Student: This toxin from Hyphomicrobiales presents a largely helical face where nonpolar side chains sit among acids and bases. How does a nanobody cover the greasy parts without leaving buried charges unpaired?

The target: MRVRLSAAARRDLSGIWTYSAKRWNEAQADRYVRLFAESFDGLARGSLKGRSADDIRTGYFKLAVGSHLVFYRMGTAGVIEVVRILHKRMDIDRHL

The starting nanobody: QVKLEESGGGSVQAGGSLRLSCAASGHFSRRSVMGWFRQVPGKEREGVARILLAYEVTWYADSVRDRFTISQDNAKNTVYLQMNSLKLEDTAIYYCTLLEGLGGNSAGDYEVWGQGTQVTVSS

Predicted complex (target, then binder):
Amino acid sequence: MRVRLSAAARRDLSGIWTYSAKRWNEAQADRYVRLFAESFDGLARGSLKGRSADDIRTGYFKLAVGSHLVFYRMGTAGVIEVVRILHKRMDIDRHL
Amino acid sequence: QVKLEESGGGSVQAGGSLRLSCAASGHFSRRSVMGWFRQVPGKEREGVARILLAYEVTWYADSVRDRFTISQDNAKNTVYLQMNSLKLEDTAIYYCTLLEGLGGNSAGDYEVWGQGTQVTVSS
Repeated sequence: MRVRLSAAARRDLSGIWTYSAKRWNEAQADRYVRLFAESFDGLARGSLKGRSADDIRTGYFKLAVGSHLVFYRMGTAGVIEVVRILHKRMDIDRHL
Repeated sequence: QVKLEESGGGSVQAGGSLRLSCAASGHFSRRSVMGWFRQVPGKEREGVARILLAYEVTWYADSVRDRFTISQDNAKNTVYLQMNSLKLEDTAIYYCTLLEGLGGNSAGDYEVWGQGTQVTVSS
């Protein structure tokens, strides 16, 4: 399987790095964003699987990575689409 | 061994545009970051823009945000820096870089460097 990020998810991850770098430092921001890249690889290999997020959006899954949730859905031809990456304390319904 | 070849530099009047290209040859992971640093003589290199190739996640220095756009052509192993609304302070040598893994604005994190291309902005 392959993982593809939506435009919104790409902006989400870029913003997570920027926030983390300002809050702590660039080395910690790099390490934090690496968790997401590793999680995407795990989803692609099938070694990681998120939980159903049907209660929020039918057909969506969620995977915890650090203080964030990765929301994804299964696309066609074995493509996993990451739709959003949102902080656990966000109002998910409003931002998803 | 990975090699980087920059092109597209030159002279332009303030307010103008240039597009830099960086072609990568050799074998490298799609989990690499490619990007651009710039250097004014006598000063340290500073990060301009970078892209995580596999997922197309981009980052920009505050001084160039909304004026510069980094993008890639995966089929050609090439990244581009579209530079719009150029200012005198954008005058510098621009270096293409590559790192297998994630790097920030620190030049010391980057393993592969191009030879550099001069961008000169005049009034």

Tutor: Substitutions in the nanobody let us explore that. All structures and binding changes here are computed, reflecting a model's judgment of each interface, and none is measured.

Student: Is affinity likely to rise or fall with Y to F at position 55, V to I at 57, L to D at 99 and G to Y at 101?

Tutor: Likely to fall sharply. Binder Y55 starts against target V3, L5 and F40 and hydrogen-bonds to D41, while binder V57 meets target L13 and S14. Phenylalanine lacks the hydroxyl, but the variant has no reliable placement, so the cause is uncertain.

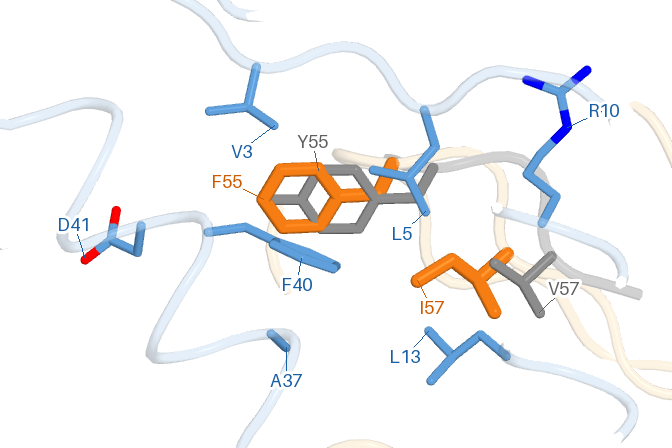
Y to F at position 55 and V to I at 57, with old side chains gray, new ones orange, and target residues including L13, F40 and D41 blue. These views use one predicted model apiece and draw its polar contacts as dashes; some don't hold up in repeat predictions, and the text doesn't count them.

Student: Is binding diminished by Y to R at position 55 with G to D at 104?

Tutor: Yes, greatly, in the prediction. No dependable pose emerges. Arginine may suit tyrosine's nonpolar patch poorly, and aspartate would lie near the target's acidic E26 and D30.

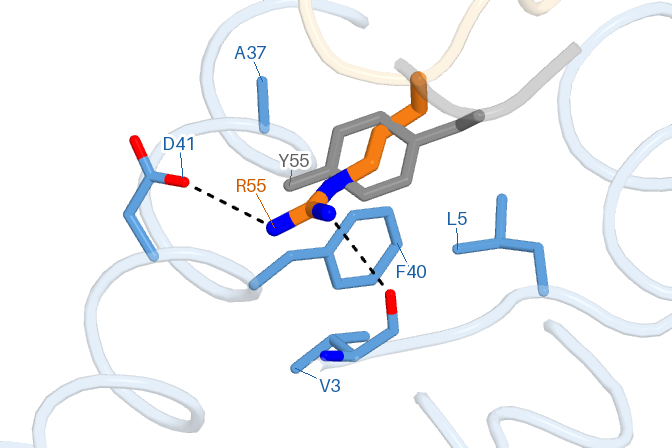
Y to R at position 55, beside target V3, L5 and F40.

Student: Does it bind better with R to T at position 50 and E to I at 56?

Tutor: No, predicted binding is far worse. Binder R50 rests on target W17, which threonine may not reach, while binder E56 only grazes target R10. The new contacts are unresolved.

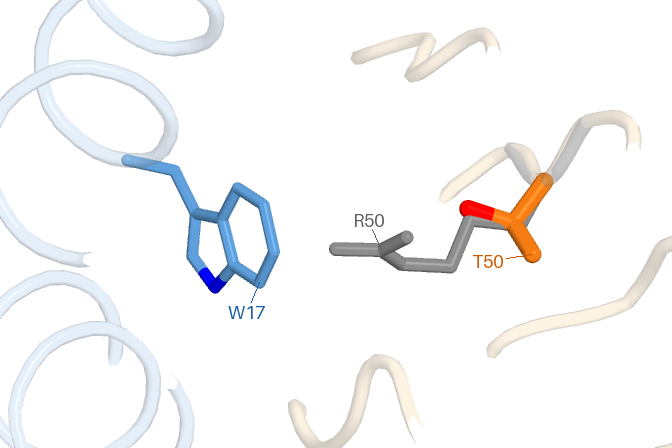
R to T at position 50, overlaid on the earlier pose near target W17.

Student: What happens with V to Q at position 57 and S to R at 106?

Tutor: Modelled binding gets much weaker, with no clear pose. Polar glutamine may fit badly against target L13, though the substitution at 106, near target E26, could also matter.

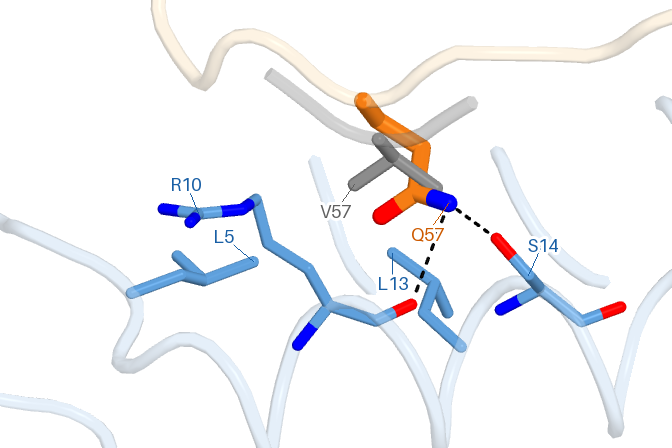
V to Q at position 57, near target L13 and S14.

Student: Tell me plainly whether Y to V at position 55 with V to S at 57 helps or harms.

Tutor: It harms predicted binding badly. Both side chains shrink, plausibly uncovering target L5, L13 and F40, although the complex is too uncertain to confirm it.

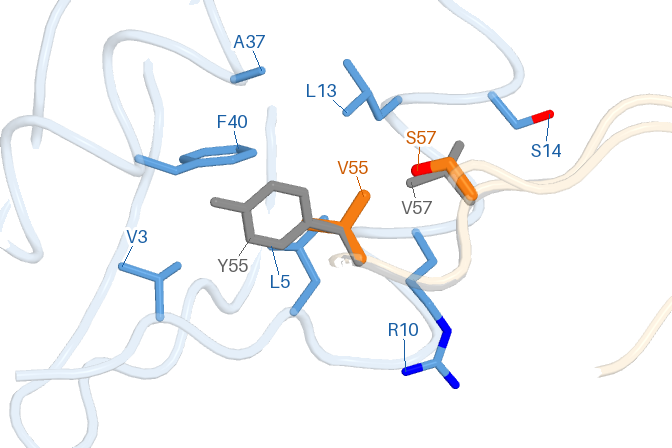
Y to V at position 55 and V to S at 57, overlaid on the earlier pose near target L5, L13 and F40.

Student: Is R to I at position 50 with L to P at 102 likely to be harmful?

Tutor: Yes, likely very harmful. Binder L102 lies against target V33 and R34. Proline could distort that loop and isoleucine could miss target W17, but no trustworthy pose shows either.

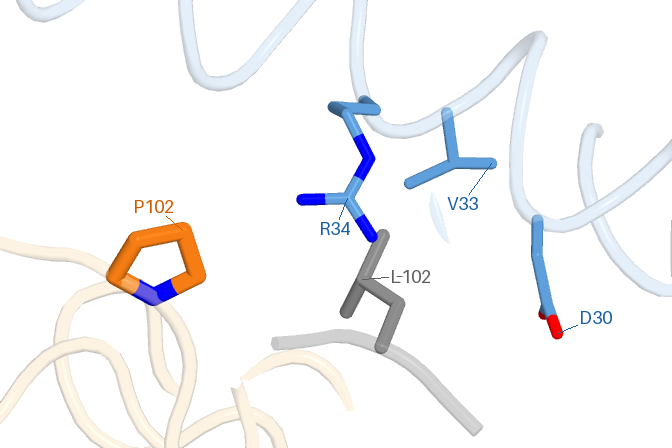
L to P at position 102, overlaid on the earlier pose near target V33 and R34.

Student: Should L to F at position 102 with G to A at 103 gain or lose affinity?

Tutor: A large gain is predicted, and this becomes the working design. F102 keeps target V33 and R34, adds D30 and makes a backbone hydrogen bond with R34. A103 reaches target A37. The pose shifts: binder R50 trades target W17 for a salt bridge with D30, and binder D62 pairs with target K22. Added nonpolar surface may help, but neither substitution is isolated.

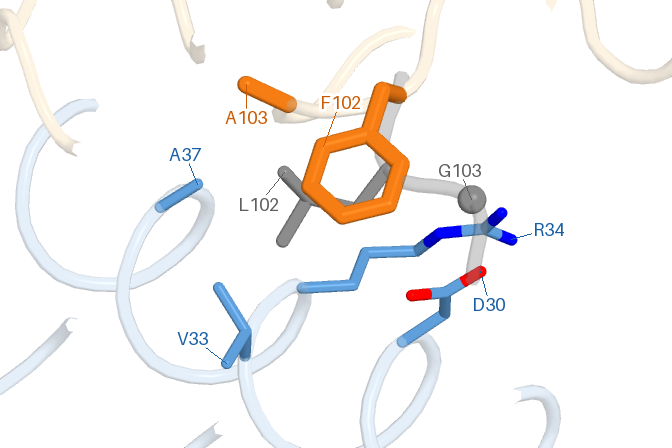
L to F at position 102 and G to A at 103 near target V33, R34 and A37, with the old binder overlaid on the new pose.

Student: Do W to I at position 59 and A to W at 103 diminish binding?

Tutor: Yes, predicted binding drops. I59 keeps target W17 but loses V33. W103 contacts target V33 instead of A37, and binder F102 loses target D30 and V33, suggesting that the bulky ring displaces its neighbour.

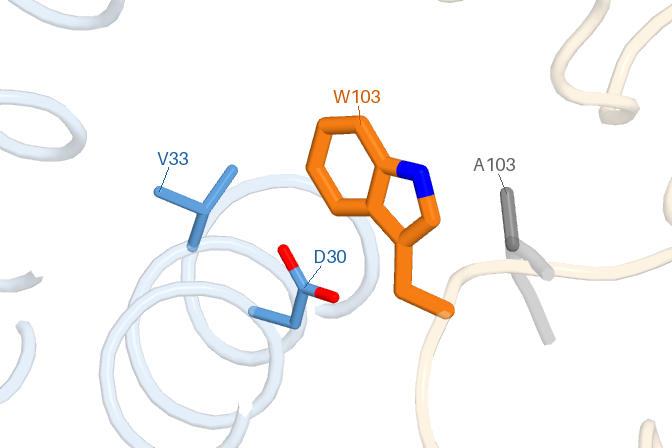
A to W at position 103 near target D30 and V33, with the old binder overlaid on the new pose.

Student: Is binding better with V to L at position 57 and F to Y at 102?

Tutor: No, it is computed to be far worse. Both substitutions enlarge side chains already touching the target. Crowding is possible, but there is no credible pose to explain the loss.

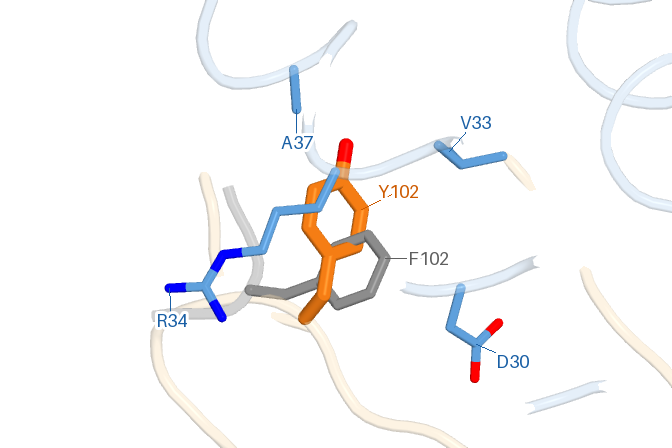
F to Y at position 102, near target D30, V33 and R34.

Student: What follows from R to M at position 31, R to Y at 50, Y to L at 55 and L to N at 99?

Tutor: Much weaker predicted binding, and an uncertain placement. The two arginines form salt bridges with target D41 and D30, which neutral replacements cannot keep, and position 55 loses its ring.

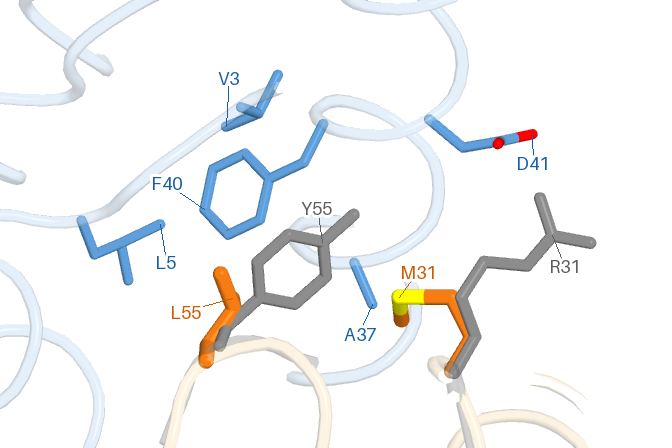
Y to L at position 55 and R to M at 31, overlaid on the earlier pose near target F40 and D41.

Student: Do R to P at position 50, L to G at 52, W to Y at 59 and L to Q at 99 help or harm?

Tutor: They severely harm modelled binding, leaving the pose undefined. Proline cannot pair with target D30, and tyrosine may cover target W17 and V33 less fully. Proline and glycine could also unsettle the nanobody's strand.

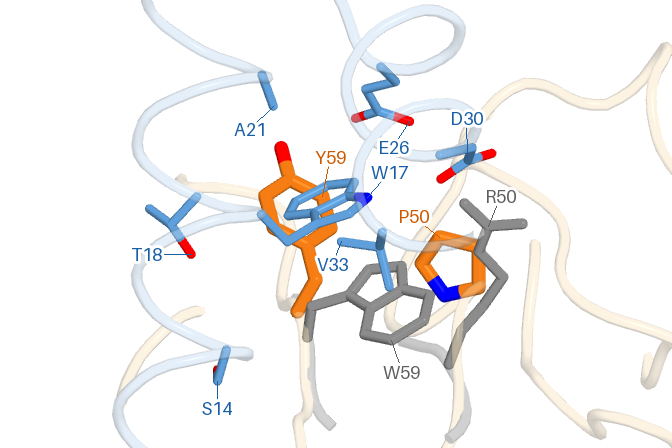
W to Y at position 59 and R to P at 50, overlaid on the earlier pose near target W17, D30 and V33.

Student: Would Y to K at position 55 with F to L at 102 be harmful?

Tutor: Yes, strongly so in the prediction. Lysine brings charge to the target's V3, L5 and F40 patch, and leucine removes the ring beside target R34. Without a reliable pose, either remains a candidate.

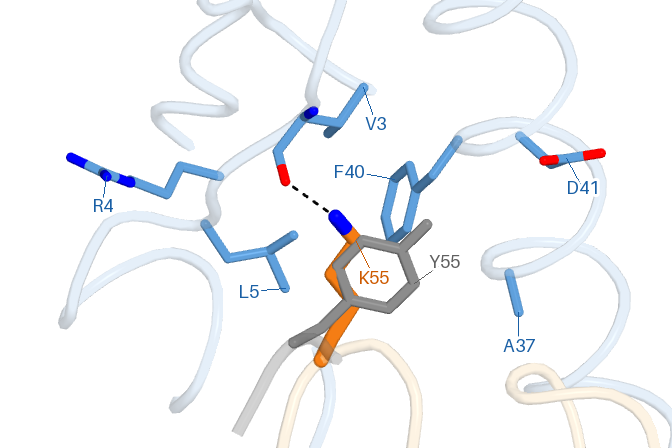
Y to K at position 55, near target V3, L5 and F40.

Student: Assess the affinity with R to G at position 31, R to T at 50, F to R at 102 and G to V at 104.

Tutor: A large loss is expected, with no settled arrangement. The partners of target D41 and D30 disappear, and arginine at 102 may be repelled by target R34.

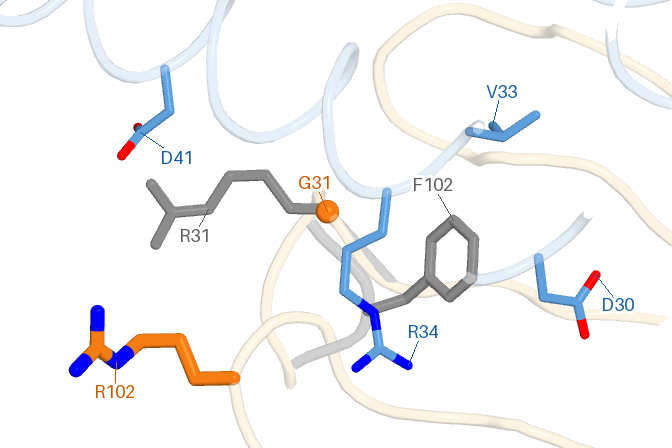
F to R at position 102 and R to G at 31, overlaid on the earlier pose near target R34 and D41.

Student: Is binding diminished with R to K at position 50 and G to R at 101?

Tutor: No, it is predicted to improve, and both substitutions enter the working design. K50 keeps the bridge to target D30, adds one to E26 and lies against W17. R101 pairs with target E38, where glycine had no steady contact. The pose shifts, bringing binder V33 onto target W17 and R34, while binder F102 leaves target D30 and V33. Better charge pairing may explain the gain.

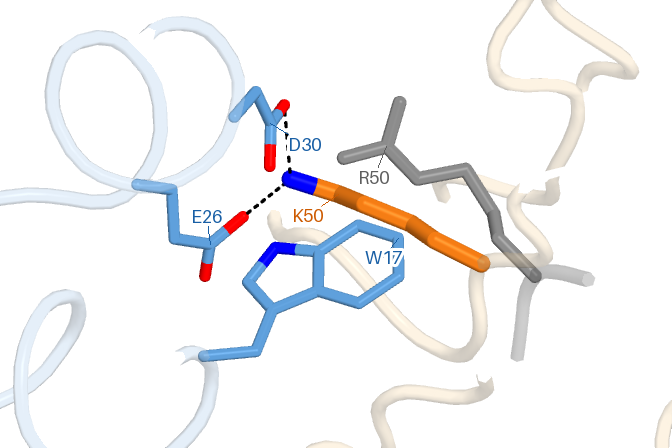
R to K at position 50, near target W17, E26 and D30.

Student: Does it bind better with R to L at position 31, R to G at 101, A to G at 107 and D to E at 109?

Tutor: Yes, the model favors it, so all four carry forward. L31 still covers target A37, E38 and D41, giving up the D41 salt bridge but perhaps easing repulsion from target R45. G101 exchanges the bridge to target E38 for a backbone hydrogen bond with R34, and binder A103 gains one with target E38. E109 keeps bridges to target R31 and R34 and adds packing on the former. Position 107 has no steady contact either way. No single substitution can take the credit.

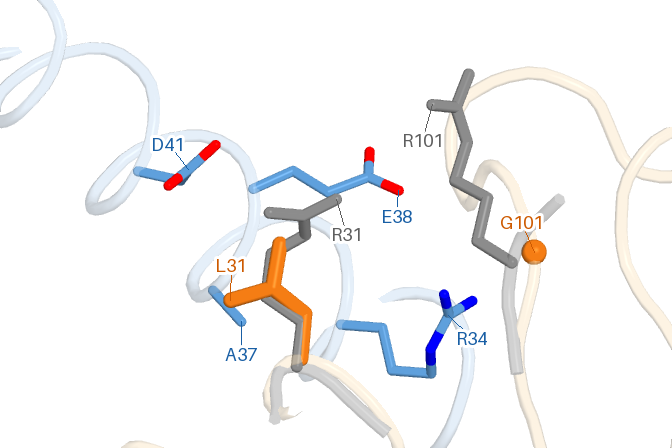
R to L at position 31 and R to G at 101, near target R34, E38 and D41.

Student: What happens with V to I at position 57 and T to S at 58?

Tutor: Predicted binding weakens greatly. Valine touches target R10, L13, S14 and W17, whereas isoleucine touches only L5 and L13. Binder V33 and L52 also lose target W17. S58 preserves the backbone hydrogen bond to target S14, which suggests, without proving, that isoleucine's bulk is responsible.

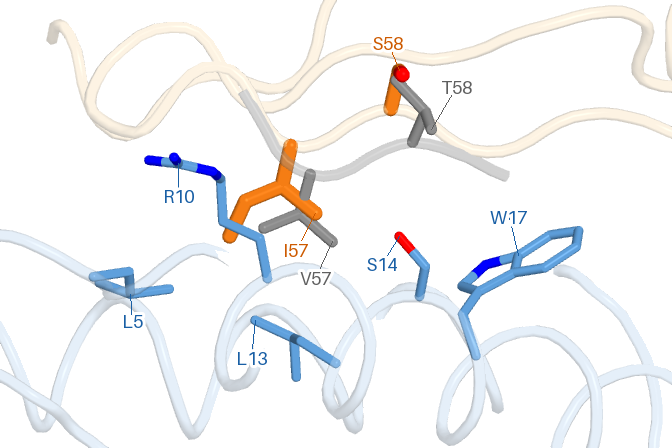
V to I at position 57 and T to S at 58, near target L13, S14 and W17.

Student: Do L to Q at position 52, Y to F at 55, L to Y at 99 and E to R at 100 help or harm?

Tutor: They are expected to do substantial harm. Binder L52 sits against target W17, V33 and A37, probably poor surroundings for glutamine. Tyrosine at 99 might crowd target D30 and R34, but the variant cannot be placed reliably.

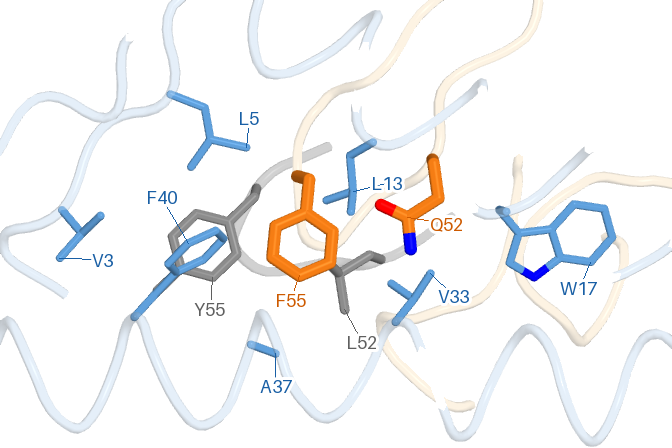
Y to F at position 55 and L to Q at 52, near target W17, A37 and F40.

Student: Is a trial of L to R at position 31, Y to F at 55, V to I at 57 and Y to P at 110 likely to be harmful?

Tutor: Yes, likely very harmful. It restores charge at 31, removes the hydroxyl at 55 and enlarges 57. Binder Y110 has no steady target contact, though proline could reshape its loop. The pose is too doubtful to separate these effects.

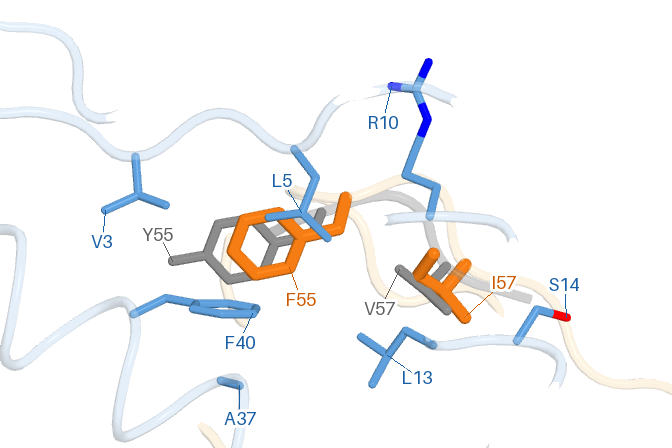
Y to F at position 55 and V to I at 57, near target L5, L13 and F40.

Student: Which design comes out best?

Tutor: The one carrying L31, K50, F102, A103, G107 and E109. Its interface is confidently modelled, and its predicted binding far exceeds that of the start.

Its sequence: QVKLEESGGGSVQAGGSLRLSCAASGHFSRLSVMGWFRQVPGKEREGVAKILLAYEVTWYADSVRDRFTISQDNAKNTVYLQMNSLKLEDTAIYYCTLLEGFAGNSGGEYEVWGQGTQVTVSS

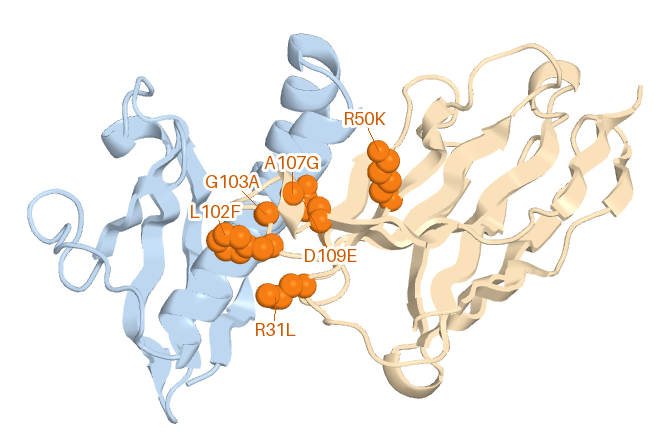
The final complex, with the target pale blue, the binder pale orange and side chains that differ from the start as orange spheres.

Student: What does this target want from a binder?

Tutor: The predictions favor closely fitted nonpolar and aromatic side chains: binder Y55 on target V3, L5 and F40, binder L52, V57 and W59 around target W17, and binder L31, F102 and A103 along the helix bearing target R34, A37 and E38. Around these they favor complementary charges, with binder K50 meeting target E26 and D30, binder D62 meeting target K22, and binder E109 meeting target R31 and R34.

Because the substitutions come in groups, the warnings are tentative. The predictions argue against replacing Y55, changing the size or polarity of V57, removing the positive charge at 50, or putting proline or arginine at 102.